# Mutating an antibody Fv against a RelE/ParE family toxin

The target is a type II toxin-antitoxin system RelE/ParE family toxin from Chloroflexota: MMLNERPEPVYEVKTASRRVERQLDKVDDEIYPKVAEAIESPADNPRPFGVKKLAGRVHRIRVGPYRIIYSIYDREKVVVIDKVDRRKERTHRQF

The starting binder is an antibody Fv: VH: QVQLVQSGAEVQKPGASVKVSCKASGYKFTYYIINWVRQATGQGLEWMGWMNPNDDETGYAQKFQGRVTLTRNTSISTAYMELTSLRSEDTAVYYCATNTGVFYGLRAHLEYWGQGTLVTVSS VL: DIQLTQSPSSLSASVGDSVTITCRASQGIKNNLAWYQQRPGKVPEVLIYAASKLASGVPSRFSGSGSGTDFTLTISSLQPEDVATYYCQKGYFYPLTFGQGTRLEIK

Computed backbone of the complex, before any changes:
């Protein structure tokens, strides 16, 4: 068995804007590693276990007190991270 | 196997330009960001910029803005770094490097490195 | 831009010693720190990513810890082949930033 090649991602993951980077700055240090892993996971599977479709292309994954809102572009093989926010607010209404 | 193979050493005069190539193999070239890093003799590592081979988007370190241009040719899986208006402090080994992460800046450690290209700028 | 400051700038130790190198970020970067080893005449190689995760093929005598602004690389049971310069690197969004390096020699 020859496993020297890097696995190919199914989807490219990118942020919608620098605002998402600022939202990541606000994530608690203790839970940040899990949030980071959840943001990367759509590259391999854009609809992982626990994802919720909100409207159209828009989906949500929860990580502790945080919500990660992202859009799936299946034709383009792209996932865009729209928002990373605490669950206290109605995040999906703000698109 | 992931490989990044760079063009050979260059000697240039002050004021000239240099273009270093970096040929990728062993992975889908358009899937991962190529970074460029340089190291002057006996000095530390200095990040120069990134280039996304999928859409040719780039970002440059402030120090190099206006002098560096990062490009690619996807048909031959090759990235290029061009540095203009060379001066003696540009003498360094130039590396291309890539990262297996799929999220641009998050966990952007540089997993695979080219062998380096020595660029010497001498008067 | 976020600066990374390594300490010490250089050190000398004996085979079998345990050594610790620190990296301090000017602002919090969560766990987005990597450590590299550059042996004389070689290209840099990643040792640690995400502050504490060991890269593939790296000996277990290397370990990393820390989060936020303060990070450490520890080499337990130093070996002759560990003669190198060690760099920390911030991977928390662009621009990427390297520490100034720590040169390790064997007595």
């Amino acid at each position: 068995m020859m496993l020297n090649e890097r696995p190919e991602p199914v989807y490219e993951v990118k942020t919608a804007s620098r605002r998402v980077e600022r939202q990541l700055d606000k994530v608690d240090d203790e839970i940040y590693p899990k949030v980071a892993e959840a943001i990367e996971s759509p590259a391999d599977n854009p609809r992982p276990f626990g994802v919720k479709k909100l409207a159209g292309r828009v989906h949500r994954i929860r990580v502790g007190p945080y919500r990660i809102i992202y859009s799936i572009y299946d034709r383009e093989k792209v996932v865009v991270i729209d928002k990373v926010d605490r669950r206290k607010e109605r995040t999906h209404r703000q698109f | 196997q992931v490989q990044l193979v760079q063009s050979g050493a260059e000697v240039q005069k002050p004021g000239a330009s240099v273009k270093v190539s970096c040929k990728a193999s062993g992975y889908k070239f358009t899937y991962y960001i190529i970074n460029w890093v340089r190291q002057a003799t006996g000095q530390g590592l200095e990040w120069m910029g990134w280039m996304n081979p999928n859409d040719d988007e780039t970002g440059y370190a402030q120090k190099f803005q206006g002098r560096v241009t990062l490009t690619r040719n996807t048909s031959i899986s090759t990235a290029y770094m061009e540095l203009t208006s060379l001066r003696s402090e540009d003498t360094a080994v130039y590396y291309c490097a890539t990262n297996t992460g799929v999220f641009y800046g998050l966990r952007a450690h540089l997993e695979y490195w080219g062998q380096g290209t020595l660029v010497t700028v001498s008067s | 831009d976020i600066q990374l400051t390594q300490s010490p700038s250089s050190l000398s130790a004996s085979v079998g010693d345990s050594v610790t190198i620190t990296c301090r970020a000017s602002q919090g970067i969560k766990n987005n720190l990597a450590w590299y080893q550059q042996r004389p005449g070689k290209v840099p190689e990643v040792l640690i990513y995400a502050a504490s995760k060991l890269a593939s093929g790296v000996p277990s005598r290397f370990s990393g810890s820390g989060s936020g602004t303060d990070f450490t690389l520890t080499i337990s049971s130093l070996q002759p082949e560990d003669v190198a310069t060690y760099y920390c690197q911030k991977g928390y969004f662009y621009p990427l930033t390297f520490g100034q390096g720590t040169r390790l020699e064997i007595k």

The site takes in the toxin's N-terminal loop around Arg6 to Val10, the strand from Glu12 to Lys14, and an acidic, largely helical surface from Glu21 to Asp44. Binder residues carry H: or L: for the heavy or light chain, and target residues have no prefix. Numbering runs sequentially along each chain rather than following an antibody scheme. Nothing here is measured: structures and binding effects alike are computational predictions.

## H:Tyr31Arg and H:Thr100Arg

With H:Tyr31Arg and H:Thr100Arg, predicted affinity holds steady. In CDR-H1, the tyrosine lies against Glu8 and Pro9, whereas the arginine hydrogen-bonds to the backbone of Pro9 and Val10. In CDR-H3, H:Arg100 reaches the Pro7 backbone and forms a salt bridge with Asp44. However, it sits near the like-charged Arg6, and H:Tyr27 and H:Tyr32 lose their packing on that residue. Gains and losses may cancel, and the starting design remains the current lead.

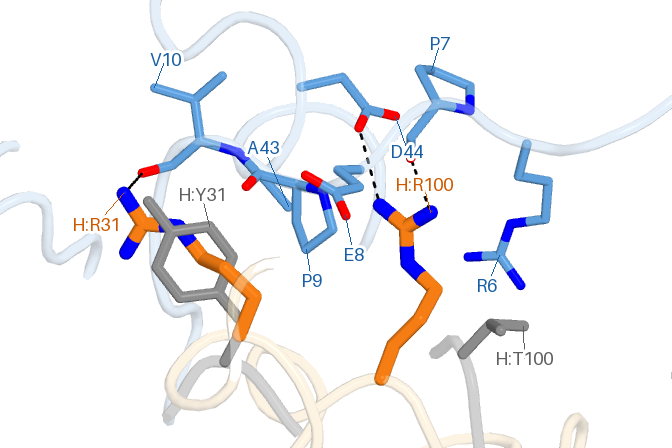
H:Tyr31Arg and H:Thr100Arg near Arg6 to Val10 and Asp44, with old side chains gray, new ones orange and target residues blue. These views use one predicted model apiece and draw its polar contacts as dashes; some don't hold up in repeat predictions, and the text doesn't count them.

## H:Lys28Thr and H:Tyr31Arg

As for H:Lys28Thr with H:Tyr31Arg, the binder is predicted to bind better. The lysine only rests against Glu8, while the threonine hydrogen-bonds to it through both backbone and side chain. H:Arg31 again finds the Val10 backbone, and H:Tyr32 trades Arg6 and Pro7 for Glu8. A short hydroxyl side chain plausibly holds this loop more precisely than a flexible lysine, though neither mutation is tested alone. Both carry forward into the current lead.

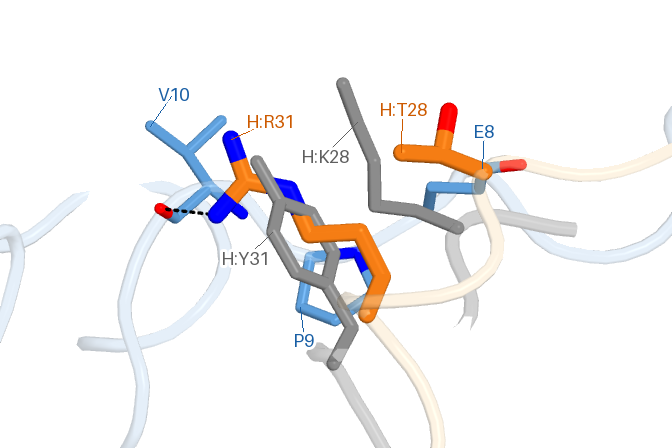
H:Lys28Thr and H:Tyr31Arg beside Glu8, Pro9 and Val10.

## L:Tyr92Arg

The L:Tyr92Arg mutant is expected to be far less able to bind. This CDR-L3 tyrosine hydrogen-bonds to the side chain and backbone of Asp25 and packs against the target's Tyr32. Arginine makes a salt bridge with Asp25, but the Tyr32 contact goes and the pose shifts. Charge pairing seems a poor substitute for a ring and hydroxyl that engage both residues, and the tyrosine stays.

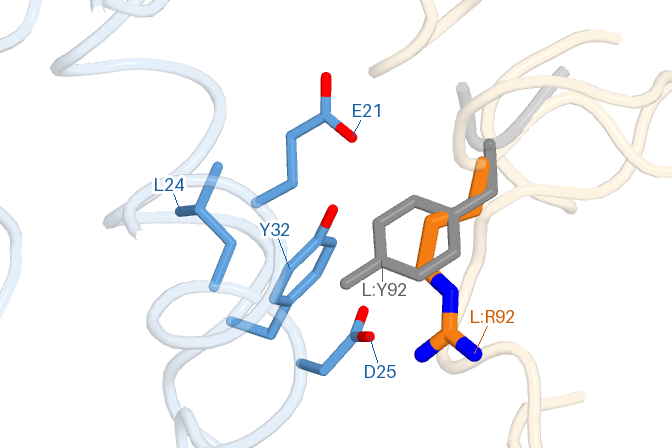
L:Tyr92Arg near Leu24, Asp25 and Tyr32.

## L:Lys30Val

Once L:Lys30Val is introduced, the modelled interaction weakens sharply. The CDR-L1 lysine hydrogen-bonds to the backbone of Asp25 and Val27, pairs with Asp29 and lies along Tyr32. Valine has neither the reach nor the charge for this. The binder adopts a different pose, with L:Val30 against Pro9, Val10 and Glu12, which suggests that the retained lysine helps set the orientation.

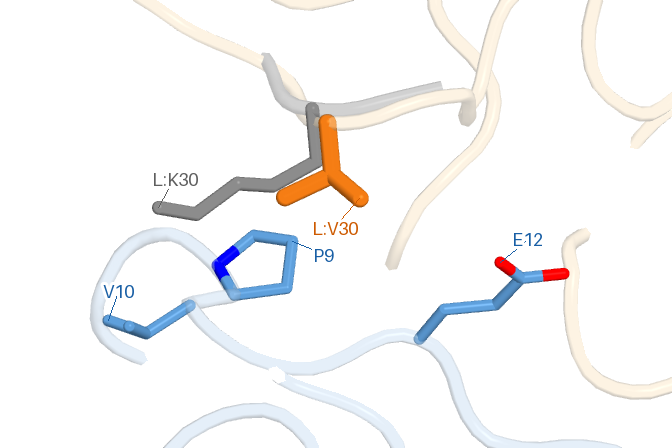
L:Lys30Val near Pro9, Val10 and Glu12, with the old binder superposed on the new pose.

## L:Asn31Gln and L:Phe93Tyr

With L:Asn31Gln and L:Phe93Tyr, predicted affinity falls steeply. In the current lead, the asparagine packs against Tyr32 and the phenylalanine against Glu21 and Leu24. The mutant cannot be placed reliably, so its contacts are unknown. Both side chains grow slightly and might crowd a close fit, but their effects cannot be separated. Neither is kept.

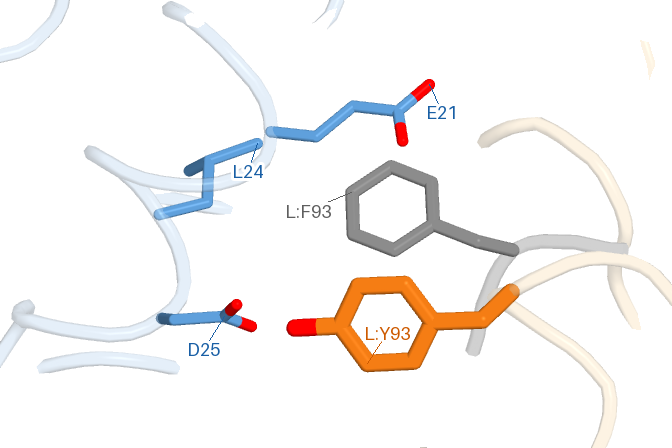
L:Phe93Tyr near Glu21, Leu24 and Asp25, with the mutant superposed on the earlier pose.

## H:Tyr27Val and H:Glu57Phe

As for H:Tyr27Val with H:Glu57Phe, computed binding ends up about as good as before. Tyrosine and valine both merely graze Glu8. The CDR-H2 glutamate only brushes Lys14, and phenylalanine finds no lasting partner. Both positions appear peripheral, and the current lead stands.

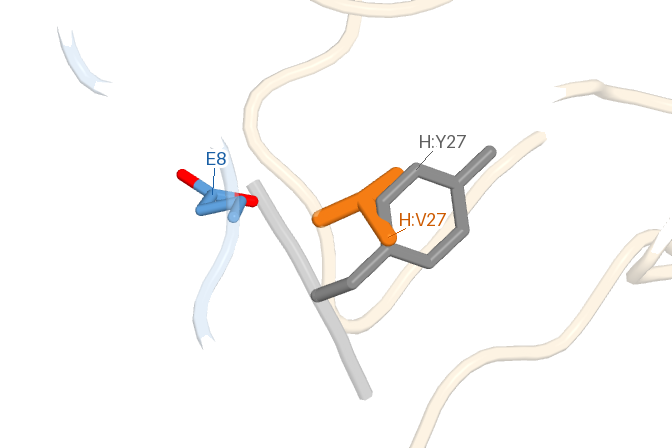
H:Tyr27Val beside Glu8.

## H:Leu106Gln and L:Tyr92Asp

The mutant combining H:Leu106Gln and L:Tyr92Asp is predicted to bind far worse. The CDR-H3 leucine lightly touches Tyr32, Ile39 and Glu40, and glutamine makes that position polar. Aspartate removes the ring that meets Tyr32 and would put a negative charge near Asp25. Either could be costly, but no dependable pose emerges to tell us, and both are dropped.

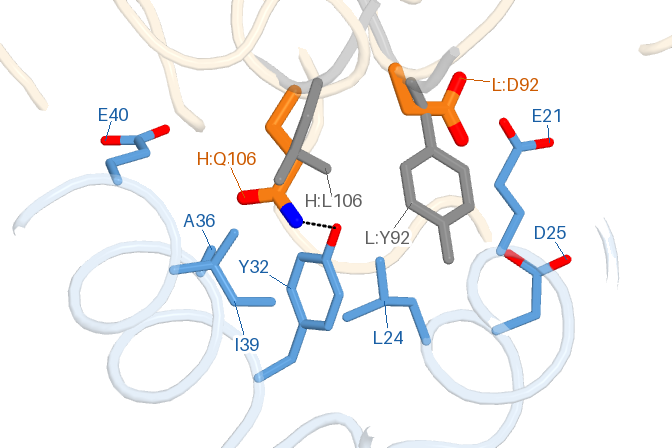
H:Leu106Gln and L:Tyr92Asp near Asp25, Tyr32, Ile39 and Glu40.

## H:Tyr27His and L:Ser56Asp

Once H:Tyr27His and L:Ser56Asp are introduced, the predicted interaction is essentially unaltered. Histidine skims Glu8 much as tyrosine does. In CDR-L2, aspartate gives up the serine's hydrogen bond to Glu5, so that bond probably contributes little. The current lead is unchanged.

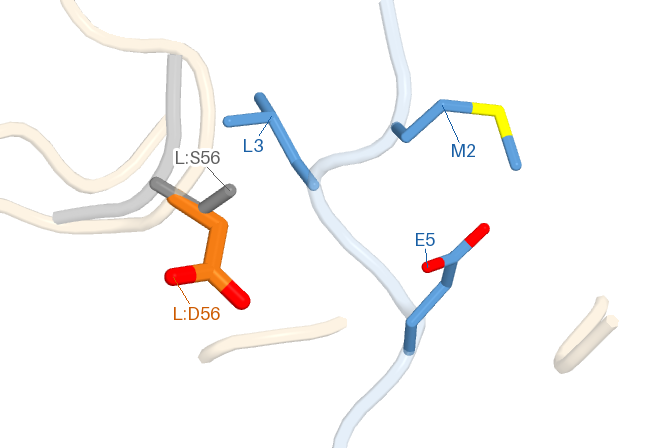
L:Ser56Asp near Met2, Leu3 and Glu5.

## H:Thr100Arg and H:Phe103Ala

With H:Thr100Arg and H:Phe103Ala, predicted affinity rises. The threonine has no regular partner, while arginine again packs on Arg6 and Pro9, bonds to the Pro7 backbone and pairs with Asp44. The phenylalanine contacts Val13, Lys14, Thr15, Leu24 and Ile39. Alanine surrenders that packing but makes a main-chain hydrogen bond with Val13, replacing one from H:Val102. Removing the ring may let CDR-H3 settle better against the strand, although the pair must share the credit. This mutant becomes the current lead.

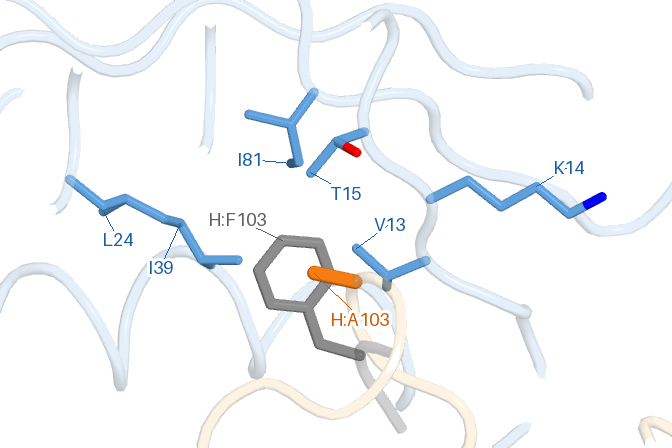
H:Phe103Ala near Val13, Lys14, Thr15, Leu24 and Ile39.

## L:Asn32Arg

As for L:Asn32Arg, the binder is expected to bind much worse. The asparagine packs against and hydrogen-bonds to the target's Tyr32. Arginine keeps both contacts and adds a salt bridge with Asp25, yet the pose shifts. H:Arg31 loses its packing on Glu8 and Pro9, and H:Asn52 its bond to Glu12. The longer side chain seems to be accommodated at the heavy chain's expense, so asparagine stays.

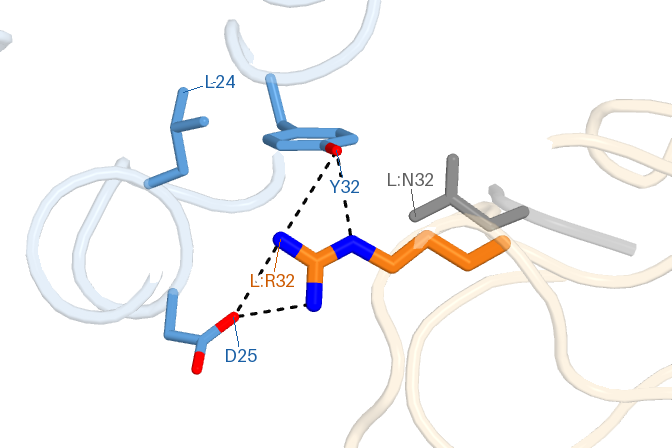
L:Asn32Arg near Leu24, Asp25 and Tyr32.

## H:Tyr32Ser and H:Val102Thr

The H:Tyr32Ser and H:Val102Thr mutant is predicted to be less able to bind. Serine loses the ring's packing on Glu8 and Pro9. Threonine exchanges the valine's packing on Val13 and Glu40 for contact with Glu12 and a hydrogen bond to the Val13 backbone. H:Arg31 and H:Arg100 also come off Pro9. Lost nonpolar contact is a reasonable explanation, though it cannot be pinned on one mutation. Neither carries forward.

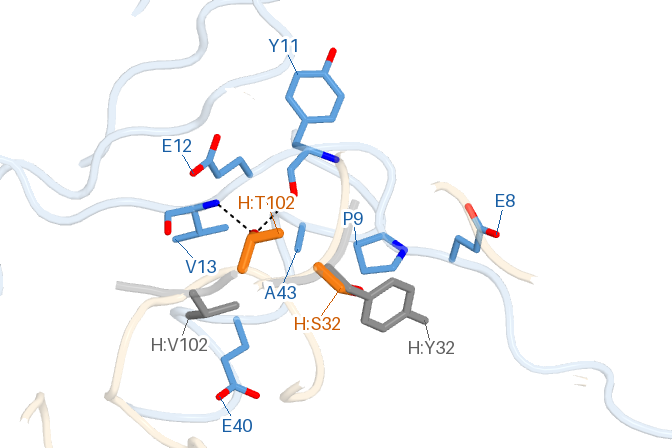
H:Tyr32Ser and H:Val102Thr near Glu8, Pro9, Glu12, Val13 and Glu40.

## H:Leu106Glu

Once H:Leu106Glu is introduced, the computed interaction weakens greatly. In the current lead the leucine packs against Ile39, and the mutant has no trustworthy pose. A carboxylate would be poorly suited to this hydrophobic patch on an acidic face. A need for a nonpolar side chain would also fit the earlier mutant containing glutamine here, and leucine is retained.

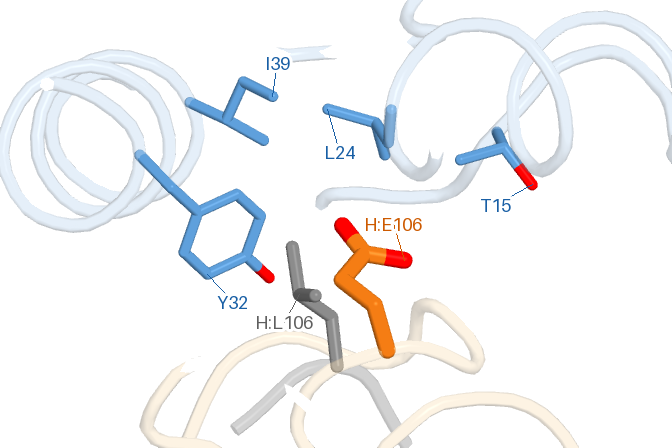
H:Leu106Glu near Thr15, Leu24, Tyr32 and Ile39.

## H:Arg107Lys and H:Tyr112Phe

With H:Arg107Lys and H:Tyr112Phe, predicted affinity falls. Lysine preserves the salt bridge with Glu40 but loses the arginine's packing on Ala36, and phenylalanine loses the tyrosine's faint contact with Glu5. Packing on Glu8 and Pro33 also slips elsewhere. The broad guanidinium may offer shape as well as charge, but this pair does not isolate it. Both are set aside.

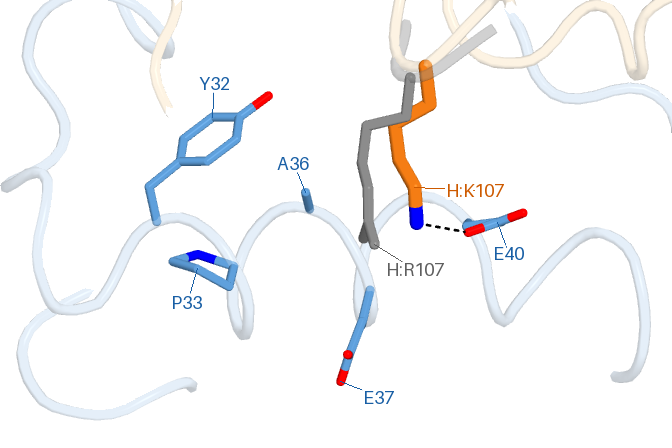
H:Arg107Lys near Ala36, Glu37 and Glu40.

## H:Thr28Ile and H:Glu111Asp

As for H:Thr28Ile with H:Glu111Asp, the binder ends up with weaker modelled binding. Isoleucine keeps the backbone hydrogen bond to Glu8 but replaces the hydroxyl's bond with simple packing. Aspartate, like glutamate, forms a salt bridge with Arg6. The missing hydroxyl is the more visible loss, though the shorter acid could also matter. The current lead keeps both of its residues.

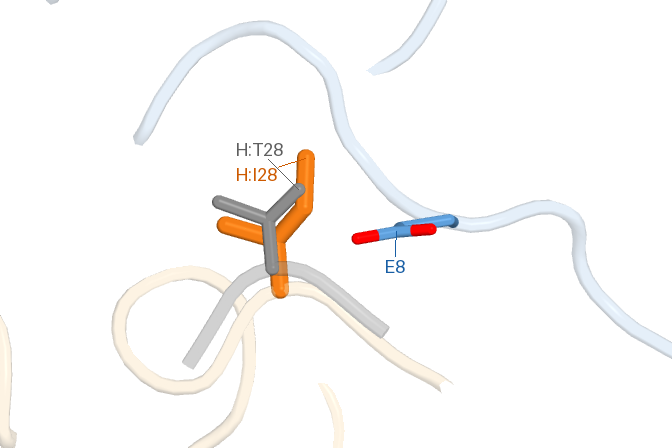
H:Thr28Ile beside Glu8.

## L:Phe93Leu

The L:Phe93Leu mutant is expected to be much less able to bind. Phenylalanine spans Glu21 and Leu24, while leucine reaches only Glu21. CDR-H1 also rearranges, gaining polar contacts with Glu8 but losing its packing on Pro9. The ring seems to fit this spot closely and is kept, although the local change alone hardly explains so large a drop.

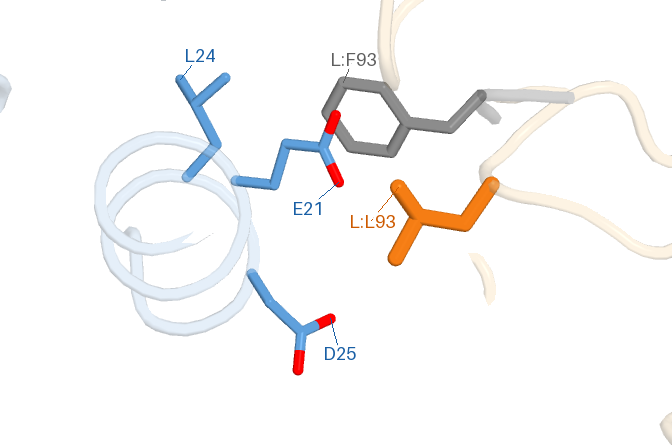
L:Phe93Leu near Glu21, Leu24 and Asp25.

## H:Arg100Gly

Once H:Arg100Gly is introduced, the predicted interaction remains about as strong. Glycine loses all the arginine's contacts, including the Asp44 salt bridge, but also removes the like charge beside Arg6. H:Val2 and H:Tyr32 pick up Leu3, and H:Val102 moves from Val13 to Pro9, while H:Ala103 loses its bond to Val13. The arginine therefore looks dispensable, hinting that H:Phe103Ala mattered more in the earlier pair. With no gain, the current lead keeps H:Arg100.

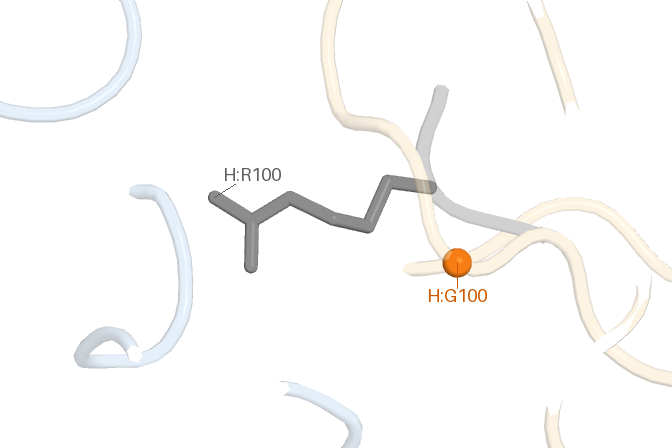
H:Arg100Gly, with the old binder superposed on the new pose and no target residue close enough to draw.

## L:Lys30Tyr and L:Asn31Leu

With L:Lys30Tyr and L:Asn31Leu, predicted affinity drops sharply. Tyrosine lacks the charged amine that pairs with Asp29 and bonds to the Asp25 and Val27 backbone. Leucine replaces an asparagine that packs against Tyr32 and Pro33. The mutant settles into no convincing pose, so the blame cannot be divided, but the result echoes the loss of this lysine to valine. Neither mutation is kept.

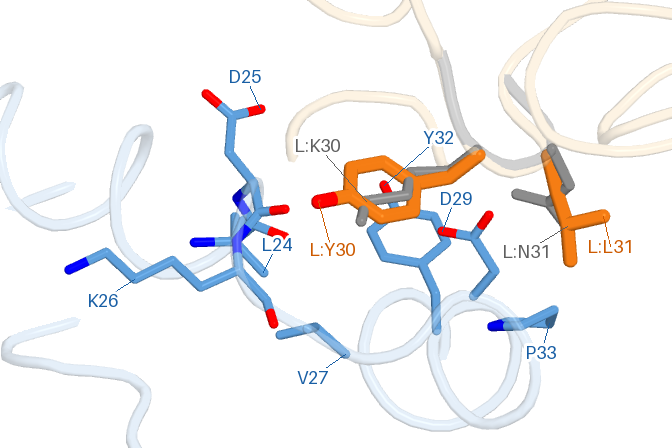
L:Lys30Tyr and L:Asn31Leu near Asp25, Val27, Asp29, Tyr32 and Pro33, with the mutant superposed on the earlier pose.

## H:Gly101Ala

As for H:Gly101Ala, the binder is predicted to bind better. The glycine's main-chain hydrogen bond with Val13 survives, and the added methyl group packs against Glu12. Alanine may also restrict the loop's flexibility, favoring the shape that pairs with the strand. This mutation carries forward.

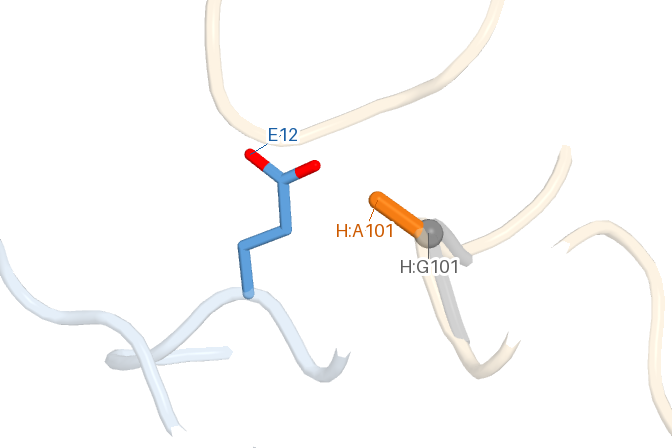
H:Gly101Ala beside Glu12.

## The final design and what the target wants

The best design carries H:Lys28Thr, H:Tyr31Arg, H:Thr100Arg, H:Gly101Ala and H:Phe103Ala, and is predicted to bind far better than the start, with a confidently modelled interface. Its sequence is: VH: QVQLVQSGAEVQKPGASVKVSCKASGYTFTRYIINWVRQATGQGLEWMGWMNPNDDETGYAQKFQGRVTLTRNTSISTAYMELTSLRSEDTAVYYCATNRAVAYGLRAHLEYWGQGTLVTVSS VL: DIQLTQSPSSLSASVGDSVTITCRASQGIKNNLAWYQQRPGKVPEVLIYAASKLASGVPSRFSGSGSGTDFTLTISSLQPEDVATYYCQKGYFYPLTFGQGTRLEIK

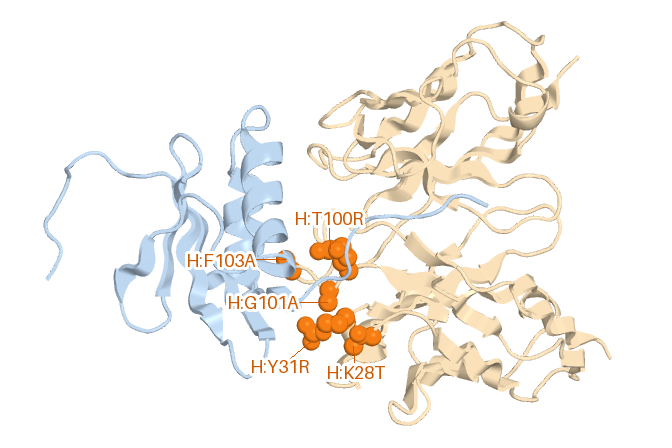
The whole final complex, with the target pale blue, the binder pale orange and the side chains that differ from the start as orange spheres.

The predictions favor preserving the light chain's hold on the stretch from Glu21 to Pro33. That means a long, positive side chain at L:30, compact amides at L:31 and L:32, tyrosine at L:92 and phenylalanine at L:93. Every mutant touching these positions fares far worse, even those that make a new salt bridge with Asp25.

On the heavy chain, the predictions favor alanines at H:101 and H:103, whose backbones pair with Val13, and a hydrophobic residue at H:106 against Ile39. Paired mutations give less direct support for a hydroxyl at H:28 facing Glu8, arginine at H:31, a ring at H:32 against Pro9, valine at H:102 and arginine at H:107 facing Glu40. H:27, H:57, H:100 and L:56 appear tolerant. The changes to avoid are an acid at H:106, loss of the L:30 lysine or the CDR-L3 rings, and arginine at L:32 or L:92, where charge pairing appears to come at the cost of fit.